Editing a minibinder against peptide deformylase

The target is peptide deformylase from Verrucomicrobiota: MGLRVTQYGEGVLHEKGEKITQFDGELKALAEEMLETMHKHEGIGLAAQQIGKAIRLCVVELGEAAHDTGEAVLDGRRIPPAILMPLVLVNPRIELPTPVEMEVMEEGCLSFRQVRGNVTRPIVIEVFYQDLEGVEHHLVCEGLLSRCIQHEVDHLNGILFIDRMEKADFARIRSKVRKLKRLGQADDPLRANS

The starting minibinder is: MSELEAIYPIYDIIKDKNGNEIIKLQQIVDEKDIKTGKTIAKYAATLTEDENGEIEIEVKKYIGGFEVDITKEEFEKVAKIVKEEFEKEKKK

Backbone model:
Amino acid sequence: MGLRVTQYGEGVLHEKGEKITQFDGELKALAEEMLETMHKHEGIGLAAQQIGKAIRLCVVELGEAAHDTGEAVLDGRRIPPAILMPLVLVNPRIELPTPVEMEVMEEGCLSFRQVRGNVTRPIVIEVFYQDLEGVEHHLVCEGLLSRCIQHEVDHLNGILFIDRMEKADFARIRSKVRKLKRLGQADDPLRANS
Amino acid sequence: MSELEAIYPIYDIIKDKNGNEIIKLQQIVDEKDIKTGKTIAKYAATLTEDENGEIEIEVKKYIGGFEVDITKEEFEKVAKIVKEEFEKEKKK
């Protein structure tokens, strides 16, 4: 059970997701399928583009790491990050609180098999999103949760973690990335120009 | 001597309270000492373009995590970089 995860080289990964305006049973079913797909592949985040749909939906489940990601404030109330899991983000948008402090973490992605790289990103973010009922929320978070949400929201904008890497770090994996792109283009079920 | 480097753009298309489309770029700009590579200052910039194409830019300067006054010269240098980054993101 689970959906196919799109791979680097497939065109949908570069598409901006369309805003979701219908908060119905189909959306809830899709979110559940995304969570199952993510868990099957042992991921902690998944964006709709990774299951072939250019819409503004992503999911996050940190598992045990939720106990080590630092602080979270949901709608003005401090909340343990683990209570937020699984997190379903509809139409998410990120604001960077100031001052912006950056950190480097190694990232991987279910769409980049066996490829990982160091990415510098803000430590703290504010996330404005809707839940599956369409209710608006404001989340302030840090650590791995912040990192994961930024990674997934980038997917919704057609941005991949390799696009955020410093040139020197990308150079170390360029050959692997090039090979992965060729393989993914060959597997694209739409058979668009590759 | 120092140099400015634009990092980590966030480019969004959002709506104002009247439903009008606004393009928003959030841009971090680092000022680094050329000799040491150390960060001297960090600038948090926001550029918005409204439905009429009018651009507004806000820039805040930080040293060691504390907001400090920004000079006209510093603002103009950062704003130029931010406008360049905005045009790059727009073309994507």
């Amino acid at each position: 059970m689970g959906l196919r995860v799109t791979q680097y080289g497939e065109g949908v990964l570069h598409e901006k997701g369309e805003k979701i305006t219908q908060f119905d049973g189909e959306l809830k079913a899709l979110a559940e399928e995304m969570l199952e797909t993510m868990h099957k592949h042992e991921g902690i985040g998944l964006a709709a583009q990774q299951i072939g749909k250019a819409i503004r939906l992503c999911v996050v489940e940190l598992g045990e790491a939720a106990h080590d990601t630092g602080e979270a404030v949901l709608d003005g109330r401090r909340i343990p990050p683990a209570i937020l899991m699984p997190l379903v983000l509809v139409n998410p948008r990120i604001e960077l609180p100031t001052p912006v402090e950056m950190e480097v973490m190694e990232e991987g992605c279910l769409s980049f098999r066996q490829v990982r790289g160091n990415v510098t990103r803000p430590i703290v973010i504010e996330v404005f999103y809707q839940d599956l009922e369409g209710v608006e929320h404001h989340l302030v978070c840090e650590g791995l949760l912040s990192r994961c949400i930024q990674h997934e929201v980038d997917h919704l904008n057609g941005i991949l973690f390799i696009d955020r890497m410093e040139k020197a770090d990308f150079a170390r994996i360029r050959s692997k990335v090039r090979k992965l792109k060729r393989l993914g283009q060959a597997d694209d079920p739409l058979r668009a120009n590759s | 001597m120092s140099e400015l480097e634009a990092i980590y753009p966030i480019y969004d298309i959002i709506k104002d309270k009247n439903g009008n489309e606004i393009i928003k770029l959030q841009q971090i700009v680092d000022e680094k000492d050329i000799k040491t590579g150390k960060t001297i200052a960090k600038y948090a910039a926001t550029l918005t373009e409204d439905e009429n194409g009018e651009i507004e830019i806000e820039v805040k300067k930080y040293i060691g995590g504390f907001e400090v006054d920004i000079t006209k010269e510093e603002f103009e240098k950062v704003a130029k970089i931010v406008k360049e980054e905005f045009e790059k993101e727009k073309k994507k």

All structures and outcomes here are computed predictions, and none has been confirmed by experiment.

1. I14W replaces an isoleucine on binder strand 2 that only grazes target Arg93. The edit is predicted to strengthen binding greatly, and it carries forward. Trp14 packs against target Arg93 and Phe128, and binder Lys24 no longer sits near the like-charged Arg93. The broad indole ring probably covers a surface that isoleucine can hardly reach.

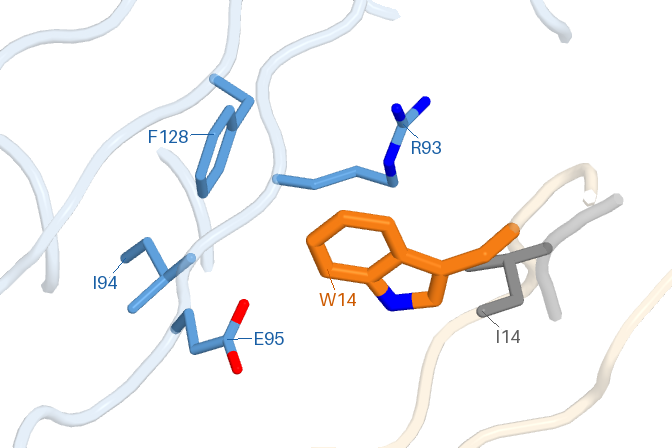
I14W, with the old side chain gray, the new one orange, and target Arg93, Ile94, Glu95 and Phe128 blue. Only one of the repeated predictions is pictured each time, with dashes for its possible hydrogen bonds; the text counts only contacts that most of the models share.

2. Y8E+W14E+K42L changes three binder sites. Tyr8, in a loop, packs against target Met102, Arg121, Pro122 and Arg164 and hydrogen-bonds to Arg121 and Gln150. Trp14 covers target Arg93 and Phe128, while Lys42, on strand 4, brushes target Val100 and Met102. Compared with the best design so far, this is a far weaker predicted binder. No reliable pose emerges. Losing two aromatic rings is a plausible cause, but the edits can't be separated.

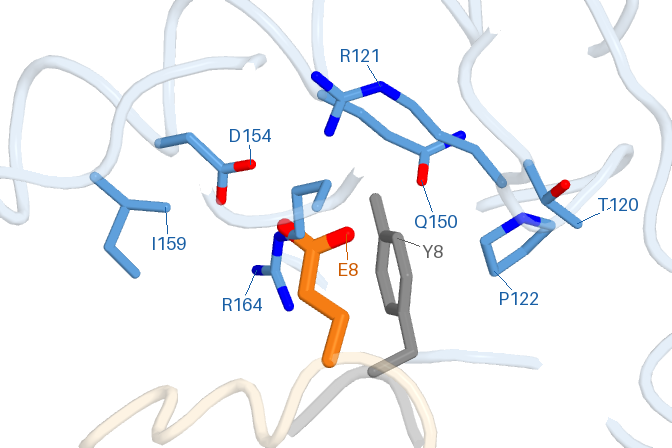
Y8E laid onto the earlier pose, near target Arg121, Pro122, Gln150 and Arg164.

3. I13P replaces a strand 2 isoleucine in marginal contact with target Arg93. I'd call it a loser for predicted binding. Pro13 makes equally little contact, and binder Trp14 gains packing against target Glu95, so the contacts don't explain the drop.

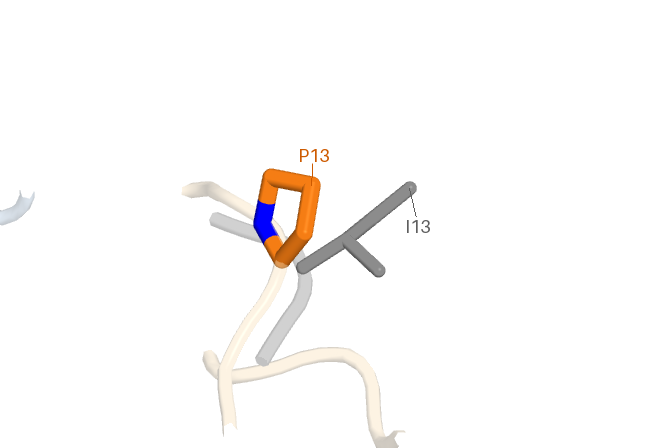
I13P, with no target residue close enough to draw.

4. D12E lengthens the strand 2 aspartate that forms a salt bridge with target Arg56. It sharply weakens modelled binding, leaving no dependable pose. Since the charge is unchanged, I suspect the extra methylene fits poorly with the neighbouring binder residues as they stand.

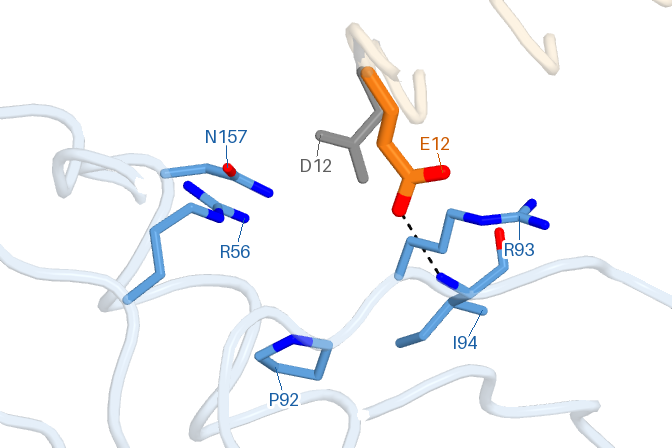
D12E beside target Arg56, Pro92, Arg93, Ile94 and Asn157.

5. Q26L replaces the strand 3 glutamine that hydrogen-bonds to the backbone of target Ile94 and Leu96. The variant is predicted to bind much more weakly than the best design so far, and its placement is uncertain. Leucine's side chain cannot make those bonds, which likely matters here.

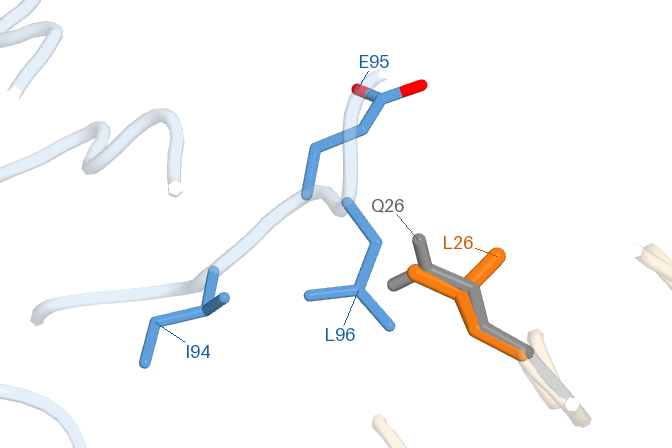
Q26L overlaid on the earlier pose, with target Ile94, Glu95 and Leu96.

6. Y8D+I10W+I13F alters binder Tyr8, which lies among target Met102, Arg121, Pro122 and Arg164, and two strand 2 isoleucines: Ile10 rests on target Leu96 and Ile13 grazes target Arg93. I'd call the combination a heavy loser for predicted binding. With no convincing pose, either the missing tyrosine or the added bulk could be responsible.

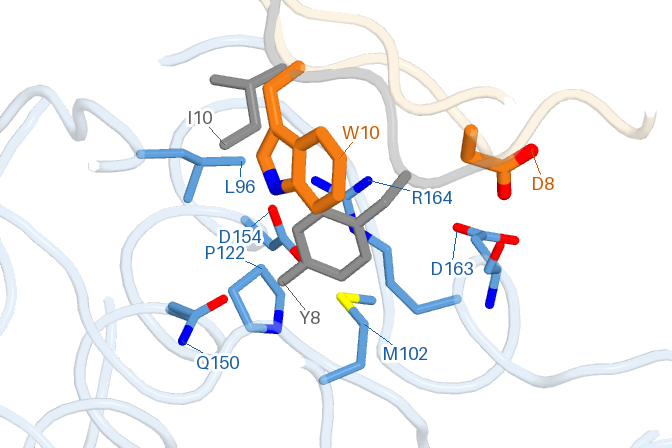
Y8D and I10W on the earlier pose, near target Leu96, Met102, Pro122 and Arg164.

7. W14R swaps the tryptophan lying against target Arg93 and Phe128 for arginine. It greatly weakens computed binding. Arg14 forms a salt bridge with target Glu95, but it also brings positive charge close to target Arg93. The bridge apparently can't make up for that repulsion and the lost aromatic packing.

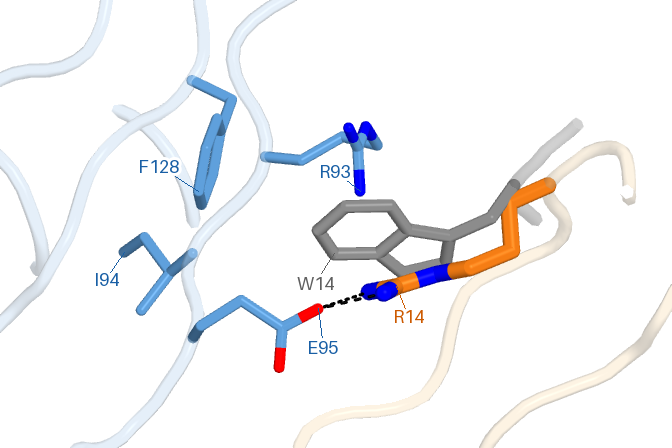
W14R with target Arg93, Ile94, Glu95 and Phe128.

8. D12Y puts tyrosine in place of the aspartate paired with target Arg56. Against the best design so far, it is a much weaker binder in the prediction. There is no trustworthy pose, but the ring removes a negative charge and may be too large for the site.

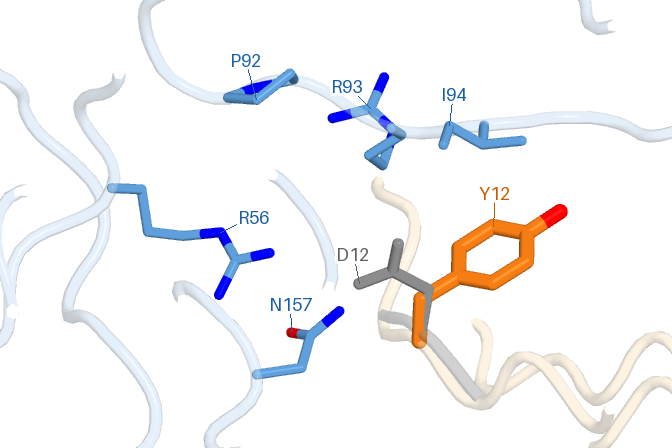
D12Y laid onto the earlier pose, beside target Arg56, Arg93 and Asn157.

9. D12L+W14D+Q26D changes the binder residues that respectively pair with target Arg56, cover target Arg93 and Phe128, and bond to the target backbone at Ile94 and Leu96. I'd call this a big loser for modelled binding, with no credible placement. Other substitutions at each position have already hurt on their own, so any of these could contribute.

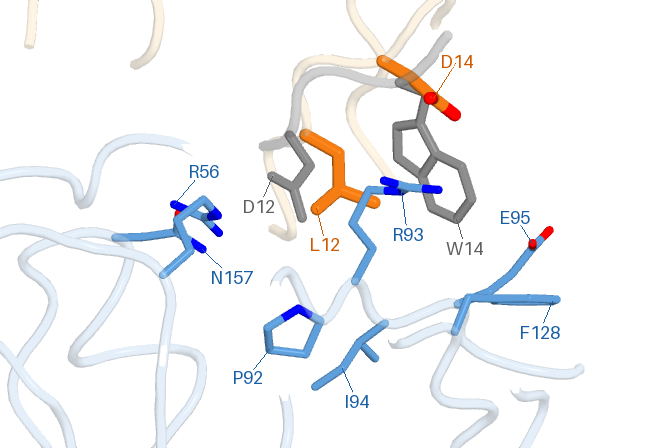
W14D and D12L on the earlier pose, with target Arg56, Arg93, Glu95 and Phe128.

10. I28V trims a carbon from the strand 3 isoleucine that sits against target Leu96, Val100 and Met102. The edit is predicted to weaken binding severely, and the complex becomes uncertain. Valine may be too short to fill this hydrophobic patch, conservative as the swap looks.

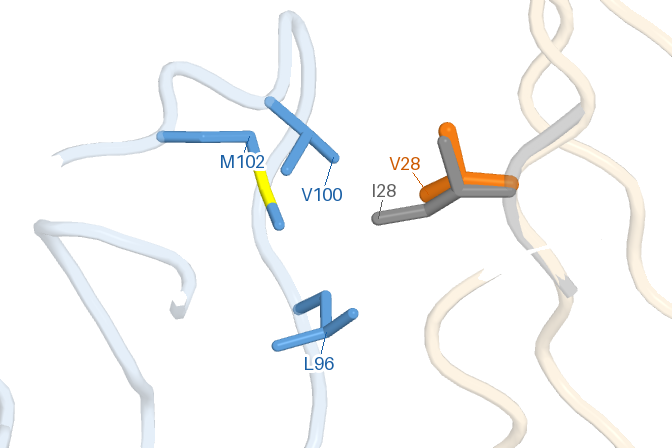
I28V overlaid on the earlier pose, with target Leu96, Val100 and Met102.

11. Q26W replaces the glutamine bonded to the backbone of target Ile94 and Leu96. This variant is expected to bind far more weakly than the best design so far and has no well-defined pose. Together with Q26L, it suggests that hydrophobic surface is no substitute for the amide, which can both donate and accept hydrogen bonds.

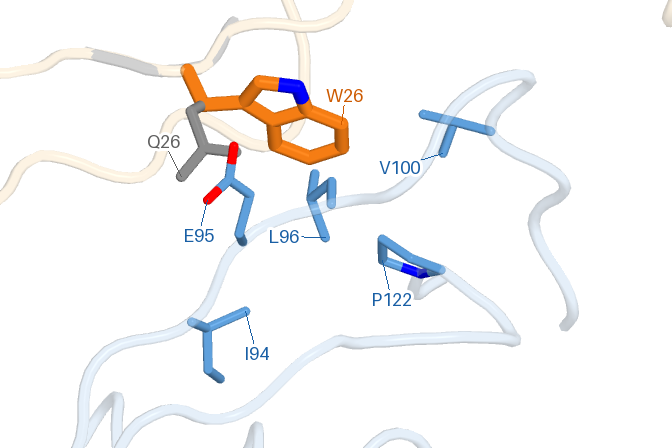
Q26W on the earlier pose, near target Ile94, Glu95, Leu96 and Val100.

12. Y8D, alone this time, replaces the tyrosine that packs around target Pro122 and hydrogen-bonds to target Arg121 and Gln150. I'd call it a major loser for predicted binding, and no reliable pose remains. Even with target arginines nearby, a short acid seemingly can't replace the ring's packing and the hydroxyl's reach.

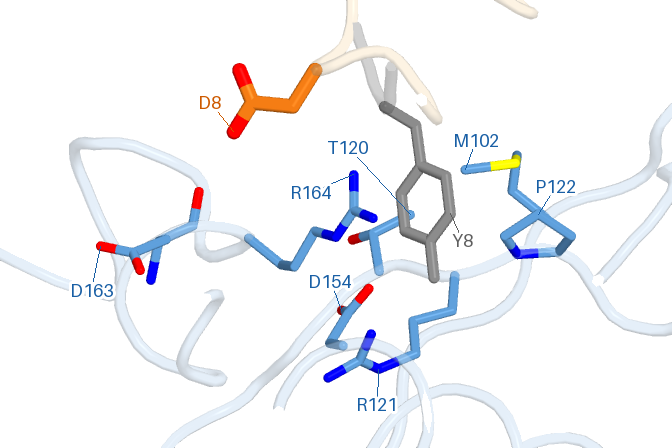
Y8D laid onto the earlier pose, among target Met102, Arg121, Pro122 and Arg164.

13. P9D changes a loop proline whose backbone hydrogen-bonds to target Arg164. It leaves predicted binding about unchanged and is not kept. Asp9 preserves the bond, probably because it needs no particular side chain. Elsewhere, binder Ile7 gains contact with target Met102 and binder Ile10 with target Ile94, while binder Trp14 loses target Phe128.

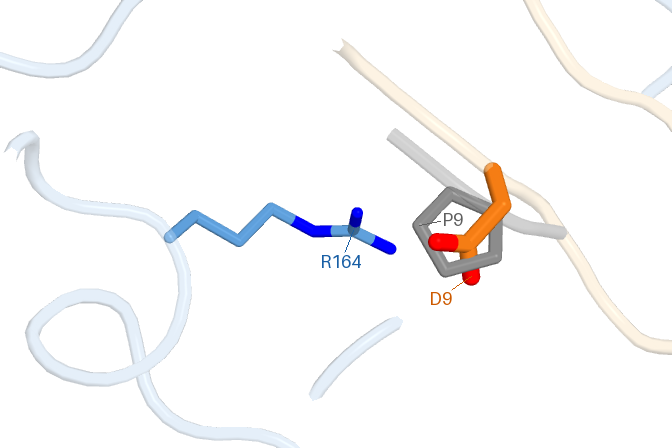
P9D beside target Arg164.

14. I10Y replaces the isoleucine resting on target Leu96. Relative to the best design so far, which still carries only I14W, this is a far weaker computed binder. Its pose is unresolved, and my guess is that tyrosine overcrowds a space suited to a smaller aliphatic group.

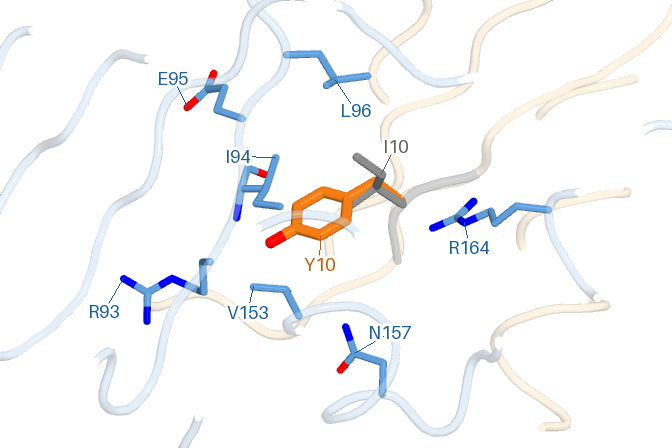
I10Y on the earlier pose, near target Ile94, Leu96, Val153 and Asn157.

15. K42Q replaces the strand 4 lysine that only skims target Val100 and Met102. I'd call it a winner for predicted binding, and it joins I14W in the best design so far. Gln42 packs against target Pro99 and Val100 and hydrogen-bonds to the latter's backbone, while binder Ala44 gains contact with target Thr98. A neutral amide likely suits this largely nonpolar loop better than a charge does.

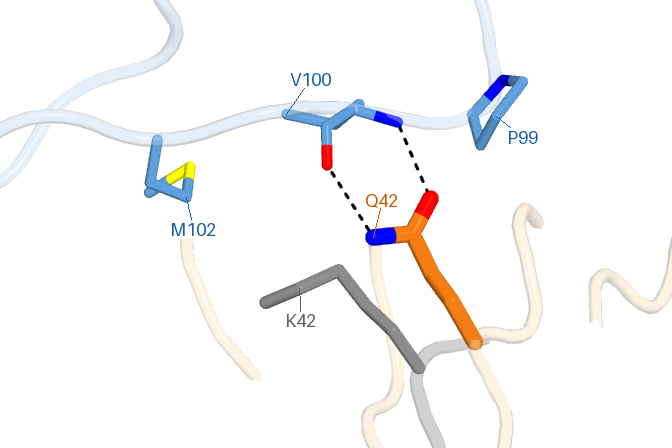
K42Q with target Pro99, Val100 and Met102.

16. D12E+I13P+K15N edits binder strand 2, where Asp12 pairs with target Arg56, Ile13 grazes target Arg93, and Lys15 sits near the like-charged target Lys19. The combination strengthens predicted binding, and all three edits carry forward. Glu12 now packs against target Arg93 and hydrogen-bonds to target Asn157 and the Ile94 backbone. Pro13 meets target Arg56, Asn15 hardly contacts target Lys19, and binder Tyr11 picks up target Lys16. D12E and I13P each hurt alone, before K42Q was present. Perhaps proline reshapes the strand to accommodate glutamate while asparagine relieves repulsion, but no single edit can take the credit.

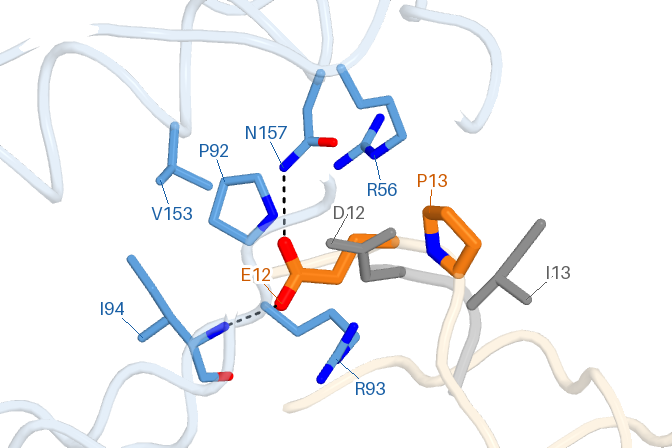
D12E and I13P with target Arg56, Arg93, Ile94 and Asn157.

17. E12N replaces the glutamate that lies against target Arg93 and bonds to target Ile94 and Asn157. It greatly weakens modelled binding. Asn12 keeps the packing but loses the hydrogen bonds. Binder Trp14 also loses target Glu95 and Phe128, and target Lys16 trades its contact with binder Tyr11 for a salt bridge with binder Glu89. The shorter, neutral side chain probably can't hold strand 2 in position.

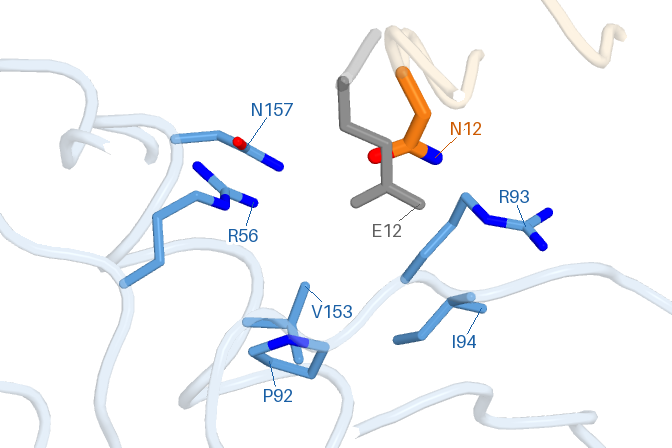
E12N beside target Arg56, Arg93, Ile94 and Asn157.

The best design overall comes from step 16. It carries D12E+I13P+I14W+K15N+K42Q and has a confidently modelled interface, with far stronger predicted binding than the start: MSELEAIYPIYEPWNDKNGNEIIKLQQIVDEKDIKTGKTIAQYAATLTEDENGEIEIEVKKYIGGFEVDITKEEFEKVAKIVKEEFEKEKKK

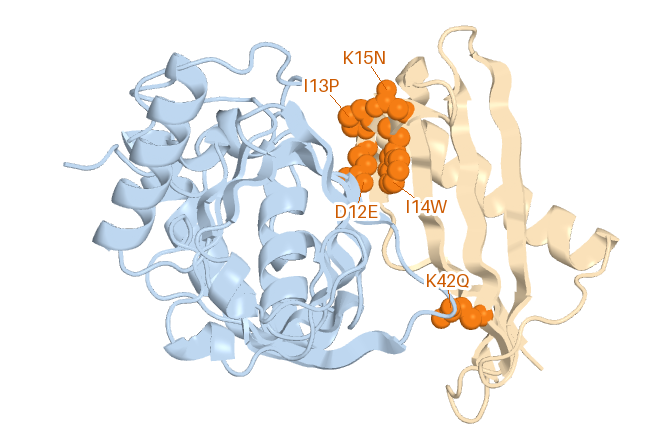
The whole final complex, with the target pale blue, the binder pale orange, and side chains that differ from the start as orange spheres.

The predictions favor a binder with two aromatic anchors: tyrosine at position 8 for the target site around Arg121 and Pro122, and tryptophan at 14 against target Arg93 and Phe128. They favor isoleucine at 10 and 28, along the hydrophobic surface formed by target Ile94, Leu96 and Val100, and glutamine at 26 and 42 to bond with exposed target backbone. Position 12 does best with an acid, either aspartate in the original strand or glutamate alongside binder Pro13 and Asn15. Position 9 bonds through its backbone and tolerates aspartate.

The predictions disfavor an acid at 8, arginine at 14, tyrosine at 10, a shorter side chain at 28, hydrophobic residues at 26 and neutral ones at 12. They support the edits at 12, 13 and 15 only as a group.